The target was a SAV-6107-like HEPN domain-containing protein from an unclassified Kitasatospora.

Target sequence, possibly one domain of the protein: MGVDDESAGRLPVVAAGEQLRMTAQEARQRIAADLRRWGAPTLLQPSTDRLAEACAALALTGLHLGLPPDAVTFLHECRDWLDTAADLELAGADPDQPLKALHRVCGALRASTALLEGRR

Starting nanobody, numbered sequentially along the chain: QVQLQESGGGLVQAGGSLRLSCAASGSVNSNYLVTWYRQAPGKQREWVATMKSSGGPSYASSVEGRFTLSRDNAKNTVYLQMNSLKPEDTAVYYCNLKKDQTDYWGQGTQVTVSS

Backbone model:
């Protein structure tokens, strides 16, 4: 089963991301900052849908630049969660619903950025 | 062009169950967003639940654990199973489908929960 399940030796799945106490705007800013460390351009207005686009662009660029397959898979998971958050925002869902998705991406992206950069 | 038909509303006692259907006809692909809203008299329309055609559902906290979205893609139909109904669930329930940046709405179905 489940590419969405835990797996040994892979980057963290987005669903396992840390729940943080922050606003949606703060979460988007942290996601944008981490994506810049992956090579995304600076986003002046990091809306949820633009962050999803940035993940997709990094995944595409990573295929051409030799990122490992699990990093490309992880970026697609981030895009999918950000698309879900954007859809919930558009639907007028309770604010905590898109916020949960943003928090999960934020936590998982921070952990994956540390792993990719080779921290000890 | 998409047309939506809602059904399954009615009168039920508190603690009971109803299943609402939102059937889409016309040109529908697998990339759409379905949302249920509800509106009680004198109140603003309230988000209830949302599901993408390829994904899991999300629920308002007031209905989570009691309502379940599901879909039958062969019939282009989304279902809202409503269990453990309460008088505060009384409202007109509306189905909205977003496809290709266009909103489609049903006419609404009345749900009345008596104590």
């Amino acid at each position: 089963m489940g590419v969405d399940d835990e797996s040994a030796g892979r980057l963290p799945v987005v669903a396992a991301g840390e729940q943080l106490r922050m606003t949606a705007q703060e979460a988007r800013q942290r996601i944008a900052a981490d994506l810049r460390r992956w090579g995304a351009p600076t986003l002046l207005q990091p809306s949820t849908d633009r962050l999803a686009e940035a993940c997709a662009a990094l995944a595409l660029t990573g295929l051409h630049l030799g990122l490992p397959p699990d990093a490309v898979t992880f970026l697609h998971e981030c895009r999918d969660w950000l698309d879900t958050a954007a859809d919930l925002e558009l639907a007028g869902a309770d604010p905590d619903q898109p916020l949960k998705a943003l928090h999960r991406v934020c936590g998982a992206l921070r952990a994956s950025t540390a792993l990719l950069e080779g921290r000890r | 062009q998409v047309q939506l038909q809602e059904s399954g509303g009615g009168l039920v006692q508190a603690g009971g169950s109803l299943r609402l259907s939102c059937a889409a006809s016309g040109s529908v692909n697998s990339n759409y967003l379905v949302t249920w809203y509800r509106q009680a008299p004198g109140k603003q329309r309230e988000w209830v639940a949302t599901m993408k055609s390829s994904g899991g559902p999300s629920y308002a906290s007031s209905v989570e654990g009691r309502f379940t979205l599901s879909r039958d893609n062969a019939k282009n139909t989304v279902y809202l199973q409503m269990n453990s109904l309460k008088p505060e669930d009384t409202a007109v329930y509306y189905c909205n489908l977003k496809k290709d940046q266009t909103d489609y709405w049903g006419q609404g179905t009345q749900v009345t929960v008596s104590s």

All structures and effects on binding here were estimates from computation, not measurements.

The first design put isoleucine in place of the binder's Ser58, in CDR2, and was predicted to be far less sticky toward the target. Serine had rested against the target's Leu88, but with isoleucine no reliable bound arrangement emerged. A greasy side chain might have seemed a natural partner for leucine, but branching next to the backbone perhaps made it an awkward fit.

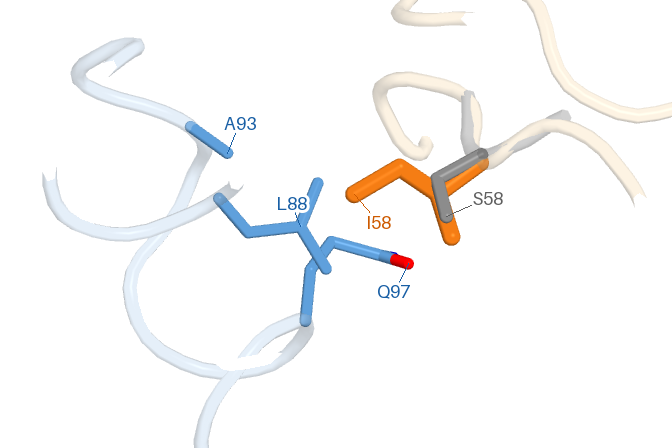
Isoleucine in place of Ser58, overlaid on the parent's pose near target Leu88, Ala93 and Gln97, with the old side chain gray, the new one orange and target residues blue. Only one of the repeated predictions is pictured each time, with dashes for its possible hydrogen bonds; the text follows the consensus of the predictions, so the two can differ.

Given isoleucine in place of Leu33, in CDR1, the next design was expected to fall far short of the parent, the best design so far. Leucine had lain against the target's Asp87, whereas the variant could not be placed with confidence. Since the two side chains are isomers, shape was the likely cause.

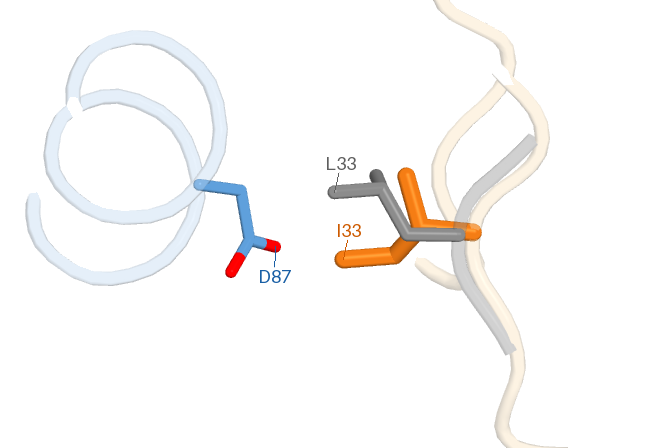
Isoleucine in place of Leu33, overlaid on the parent's pose beside target Asp87.

With tyrosine in place of Leu33, the binder was predicted to bind much less avidly. A dependable pose was again lacking. Tyrosine could in principle have donated a hydrogen bond to the target's Asp87, but its long, rigid ring may not have fitted where leucine had.

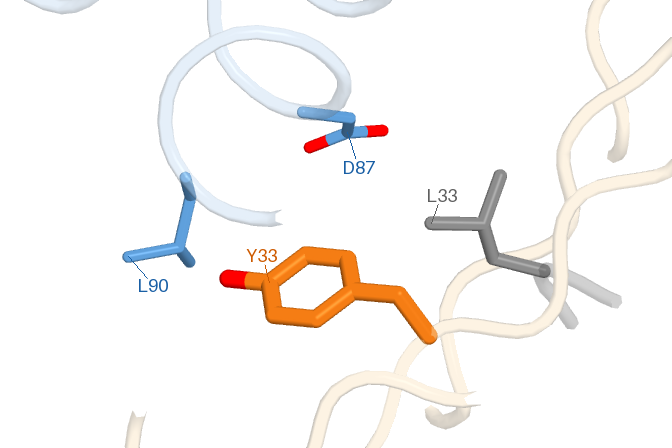
Tyrosine in place of Leu33, with target Asp87 and Leu90.

The modeled complex suggested that methionine in place of Gly56, together with phenylalanine in place of Ser58, tightened binding. Where serine had touched only the target's Leu88, phenylalanine covered both Thr84 and Leu88, plausibly burying more nonpolar helix surface. Methionine, like the glycine before it, made no lasting contact. The gain belonged to the two CDR2 edits jointly, and this design became the parent.

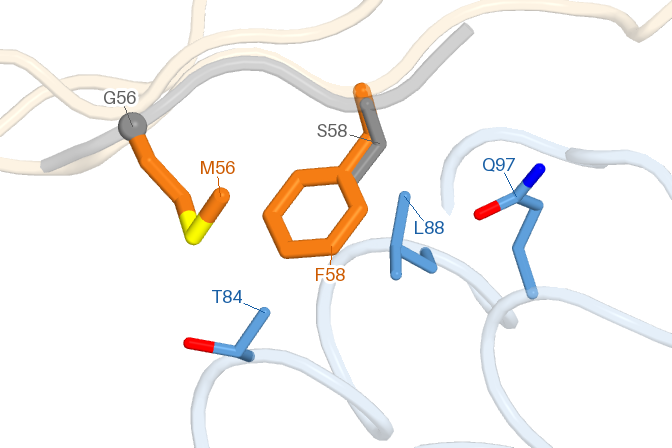
Methionine in place of Gly56 and phenylalanine in place of Ser58, with target Thr84, Leu88 and Gln97.

Leucine in place of Phe58, combined with glutamate in place of Lys98 in CDR3, made predicted binding far worse. The old residues had met the target's Thr84, Leu88 and Leu90, but the variant found no convincing position. Leucine offered less surface than the ring, and glutamate brought negative charge toward an already acidic face. Either could have been responsible.

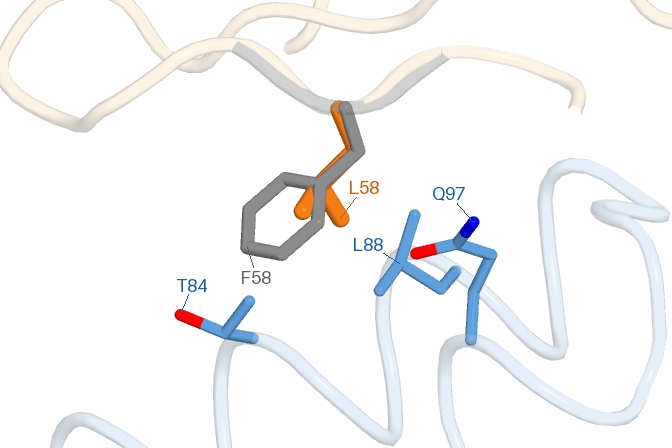
Leucine in place of Phe58, overlaid on the parent's pose near target Thr84, Leu88 and Gln97.

Aspartate in place of Tyr59, in CDR2, rendered the binder less sticky in the prediction. The hydrogen bond to the target's Gln97 survived, since it used the binder's backbone. Elsewhere, the binder's Ser61 gained a backbone hydrogen bond to the target's Asp94, and its Thr50 lost touch with Leu88. These shifts did not clearly explain the decline, though the added negative charge may have been unwelcome.

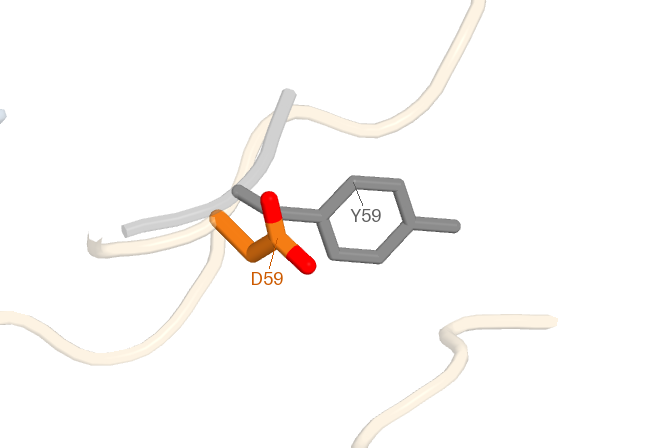
Aspartate in place of Tyr59, with no target residue close enough to be drawn.

Given asparagine in place of Ser54, also in CDR2, the design was expected to surpass the parent. Neither residue held a steady contact with the target. However, the binder's Lys52 now lay against the target's Thr84 and hydrogen-bonded to it, while the binder's Thr50 left Leu88. Asparagine may have acted indirectly, adjusting the loop so that the lysine sat better. The edit was carried forward.

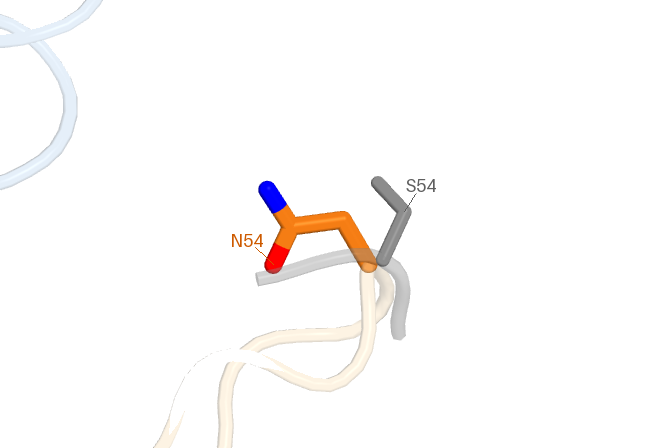
Asparagine in place of Ser54, with no target residue close enough to be drawn.

With phenylalanine in place of Asp103, in CDR3, the binder was predicted to bind less avidly. Aspartate had made no regular contact, and the ring only grazed the target's Leu90, although the binder's Thr50 returned to Leu88. The contacts did not account for the loss. A large hydrophobic group left mostly unburied may simply have had little to offer.

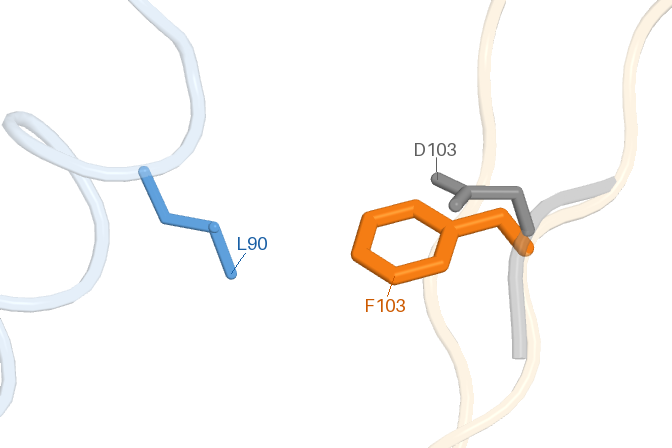
Phenylalanine in place of Asp103 near target Leu90, with the old binder overlaid on the new pose.

Modeling suggested that tyrosine in place of Lys98 left binding about the same. Both side chains leaned on the target's Leu90, so the ring could apparently stand in for the hydrocarbon stem of lysine, and a positive charge seemed dispensable here. The parent kept its lysine.

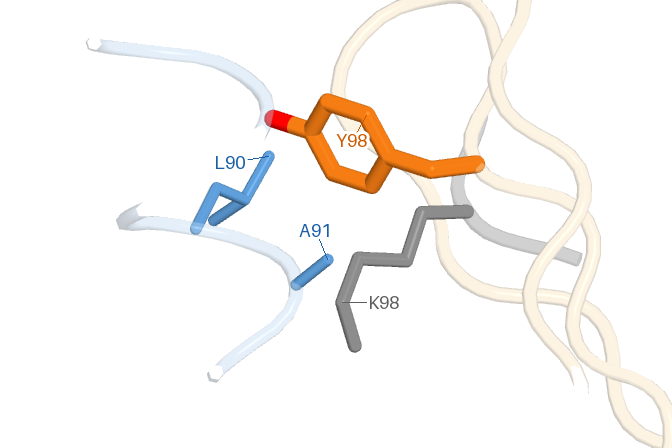
Tyrosine in place of Lys98, with target Leu90 and Ala91.

Tyrosine in place of Phe58, paired with isoleucine in place of Lys98, made the binder worse in predicted affinity. Tyrosine still covered the target's Thr84 and Leu88, and isoleucine still reached Leu90, so the contacts offered no explanation. The extra hydroxyl or the shorter, branched side chain might have been costly, but the design did not separate them.

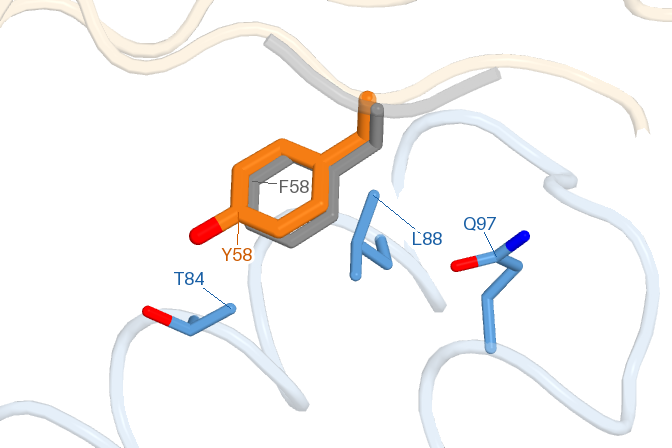
Tyrosine in place of Phe58, with target Thr84, Leu88 and Gln97.

In the model, threonine in place of Phe58 rendered the binder much less sticky. The small side chain retained the target's Leu88 but no longer reached Thr84. The binder's Lys52 also lost both its packing and its hydrogen bond with Thr84, and a new contact between the binder's Thr50 and the target's Ala91 evidently did not compensate. The ring had probably helped to position its neighbors.

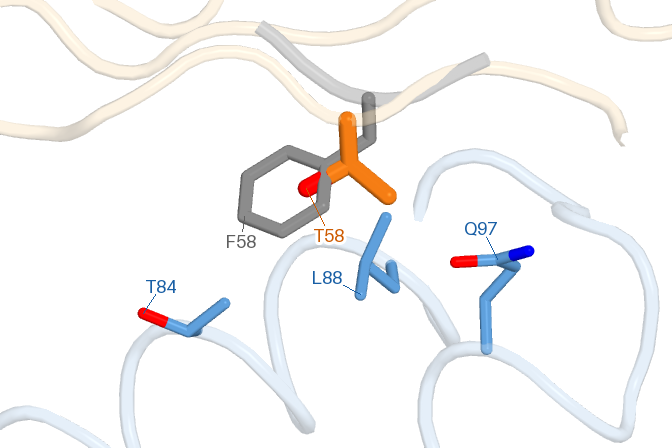
Threonine in place of Phe58, with target Thr84, Leu88 and Gln97.

Given isoleucine in place of Phe58, the design was expected to fall well below the parent. Isoleucine touched the target's Trp81 instead of Thr84 and Leu88. The binder's framework residue Trp47 moved from the target's Gly92 to Leu88, and its Lys52 let go of Thr84. The interface seemed to have slipped, suggesting, as in the first design, that hydrophobicity alone was not enough at this position.

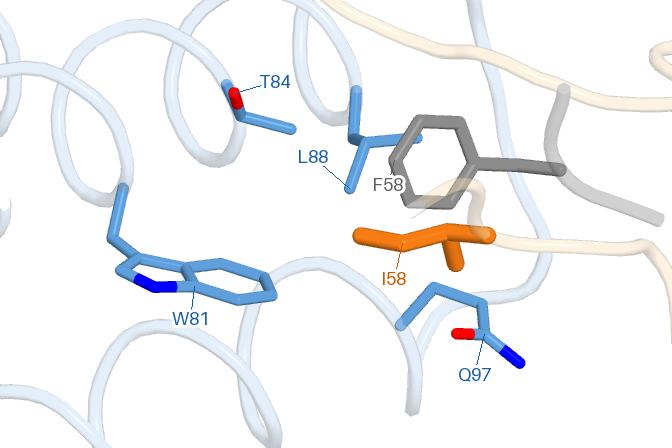
Isoleucine in place of Phe58, with target Trp81, Thr84, Leu88 and Gln97.

With isoleucine in place of Pro57, in CDR2, the binder was predicted to bind more avidly. Neither residue touched the target consistently, so direct contacts did not explain the gain. Proline restricts the backbone, and removing it may have let the segment between Met56 and Phe58 settle more comfortably. This design became the parent.

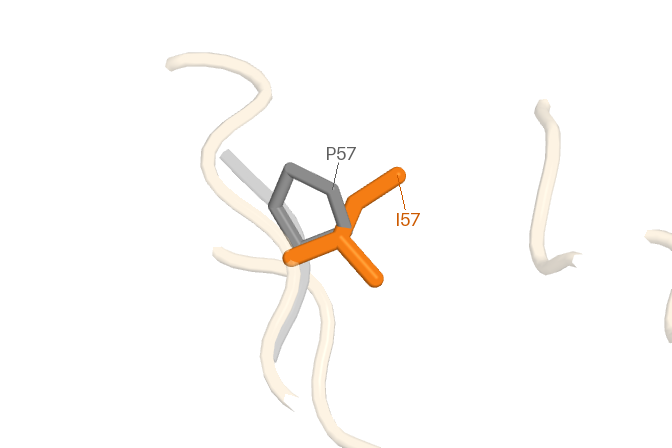
Isoleucine in place of Pro57, with no target residue close enough to be drawn.

The calculations suggested that tyrosine in place of Lys52, in CDR2, greatly loosened binding. Lysine had formed a salt bridge with the target's Asp87 while packing against Thr84 and hydrogen-bonding to it. With tyrosine, no trustworthy complex was obtained. A neutral ring could not supply the salt bridge, and it probably lacked the flexibility to serve both partners.

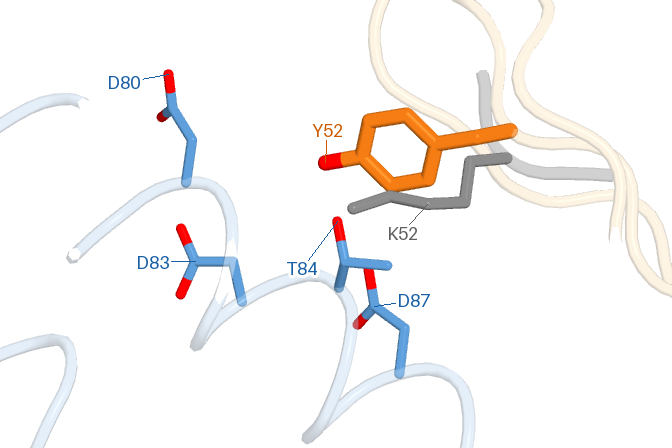
Tyrosine in place of Lys52, with target Asp80, Asp83, Thr84 and Asp87.

Glycine in place of Leu33, along with leucine in place of Thr35, both in CDR1, made predicted binding far worse. Glycine gave up the contact with the target's Asp87, while the new leucine pressed on Ala91, which threonine had only brushed. The binder's Tyr37 also gained packing against Ala91, and its Ser61 a backbone hydrogen bond to Asp94, but its Lys98 lost Leu90. The new contacts apparently did not repay those lost, although neither edit could be blamed alone.

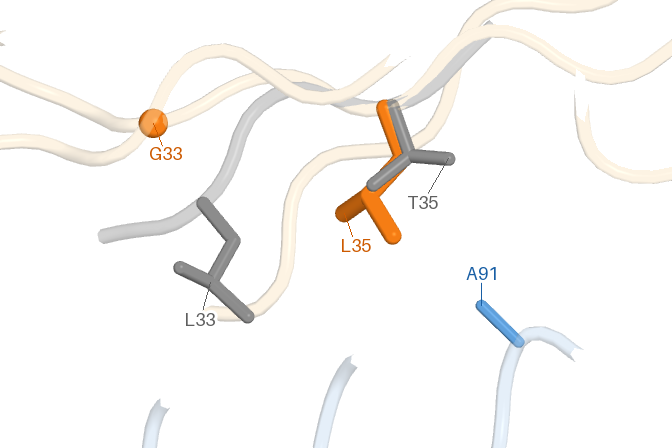
Glycine in place of Leu33 and leucine in place of Thr35 near target Ala91, with the old binder overlaid on the new pose.

Tryptophan in place of Phe58 rendered the binder less sticky in the computed complex. The larger ring still covered the target's Thr84 and Leu88, but the binder's Lys52 lost its hydrogen bond and packing with Thr84. The added bulk may have disturbed the fit of the lysine, and the parent was retained.

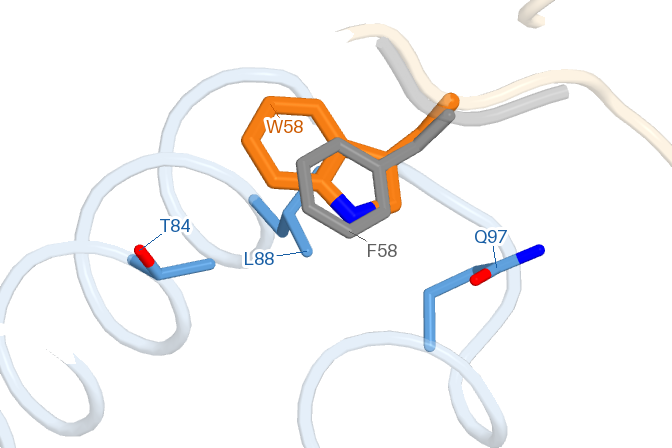
Tryptophan in place of Phe58, with target Thr84, Leu88 and Gln97.

The best design overall therefore carried four edits, all in CDR2: asparagine in place of Ser54, methionine in place of Gly56, isoleucine in place of Pro57 and phenylalanine in place of Ser58. It was predicted to bind far better than the starting nanobody, with a confidently modeled interface in which Met56 now rested on the target's Trp81.

Its sequence was: QVQLQESGGGLVQAGGSLRLSCAASGSVNSNYLVTWYRQAPGKQREWVATMKSNGMIFYASSVEGRFTLSRDNAKNTVYLQMNSLKPEDTAVYYCNLKKDQTDYWGQGTQVTVSS

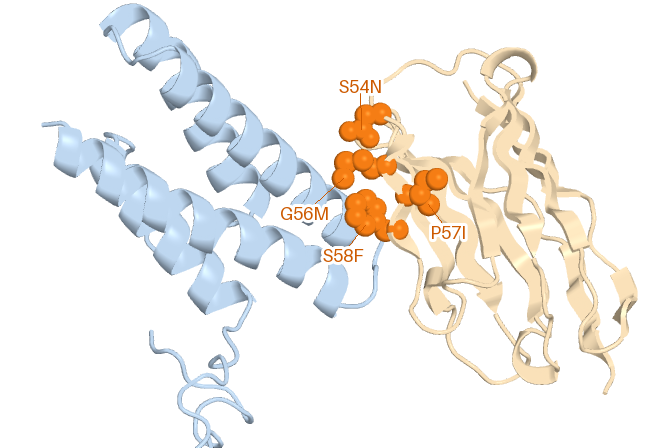
The whole final complex, with the target pale blue, the binder pale orange and the side chains that differ from the start as orange spheres.

Taken together, the predictions favored a binder that covered the target's helical face from Trp81 to Ala91 and the loop beyond it. They favored flexible, positive lysine at binder position 52 for Asp87 and Thr84, a phenylalanine ring at 58 over Thr84 and Leu88, and leucine at 33 against Asp87. At 98, either lysine or tyrosine served to cover Leu90. The binder's Trp47 lay across the target's Gly92, Ala93, Asp94 and Gln97, and its Tyr37 hydrogen-bonded to the backbone of Ala91, though neither was varied. The backbone of binder residue 59 held Gln97. Asparagine at 54 and isoleucine at 57 seemed to help indirectly, with methionine at 56 beside Trp81.

The predictions disfavored isoleucine, threonine or oversized tryptophan at 58, every tested replacement of Leu33, tyrosine at 52, aspartate at 59 and phenylalanine at 103. Against this acidic, partly nonpolar surface, they rewarded well-fitted shape and one well-placed positive charge more than added hydrophobic bulk.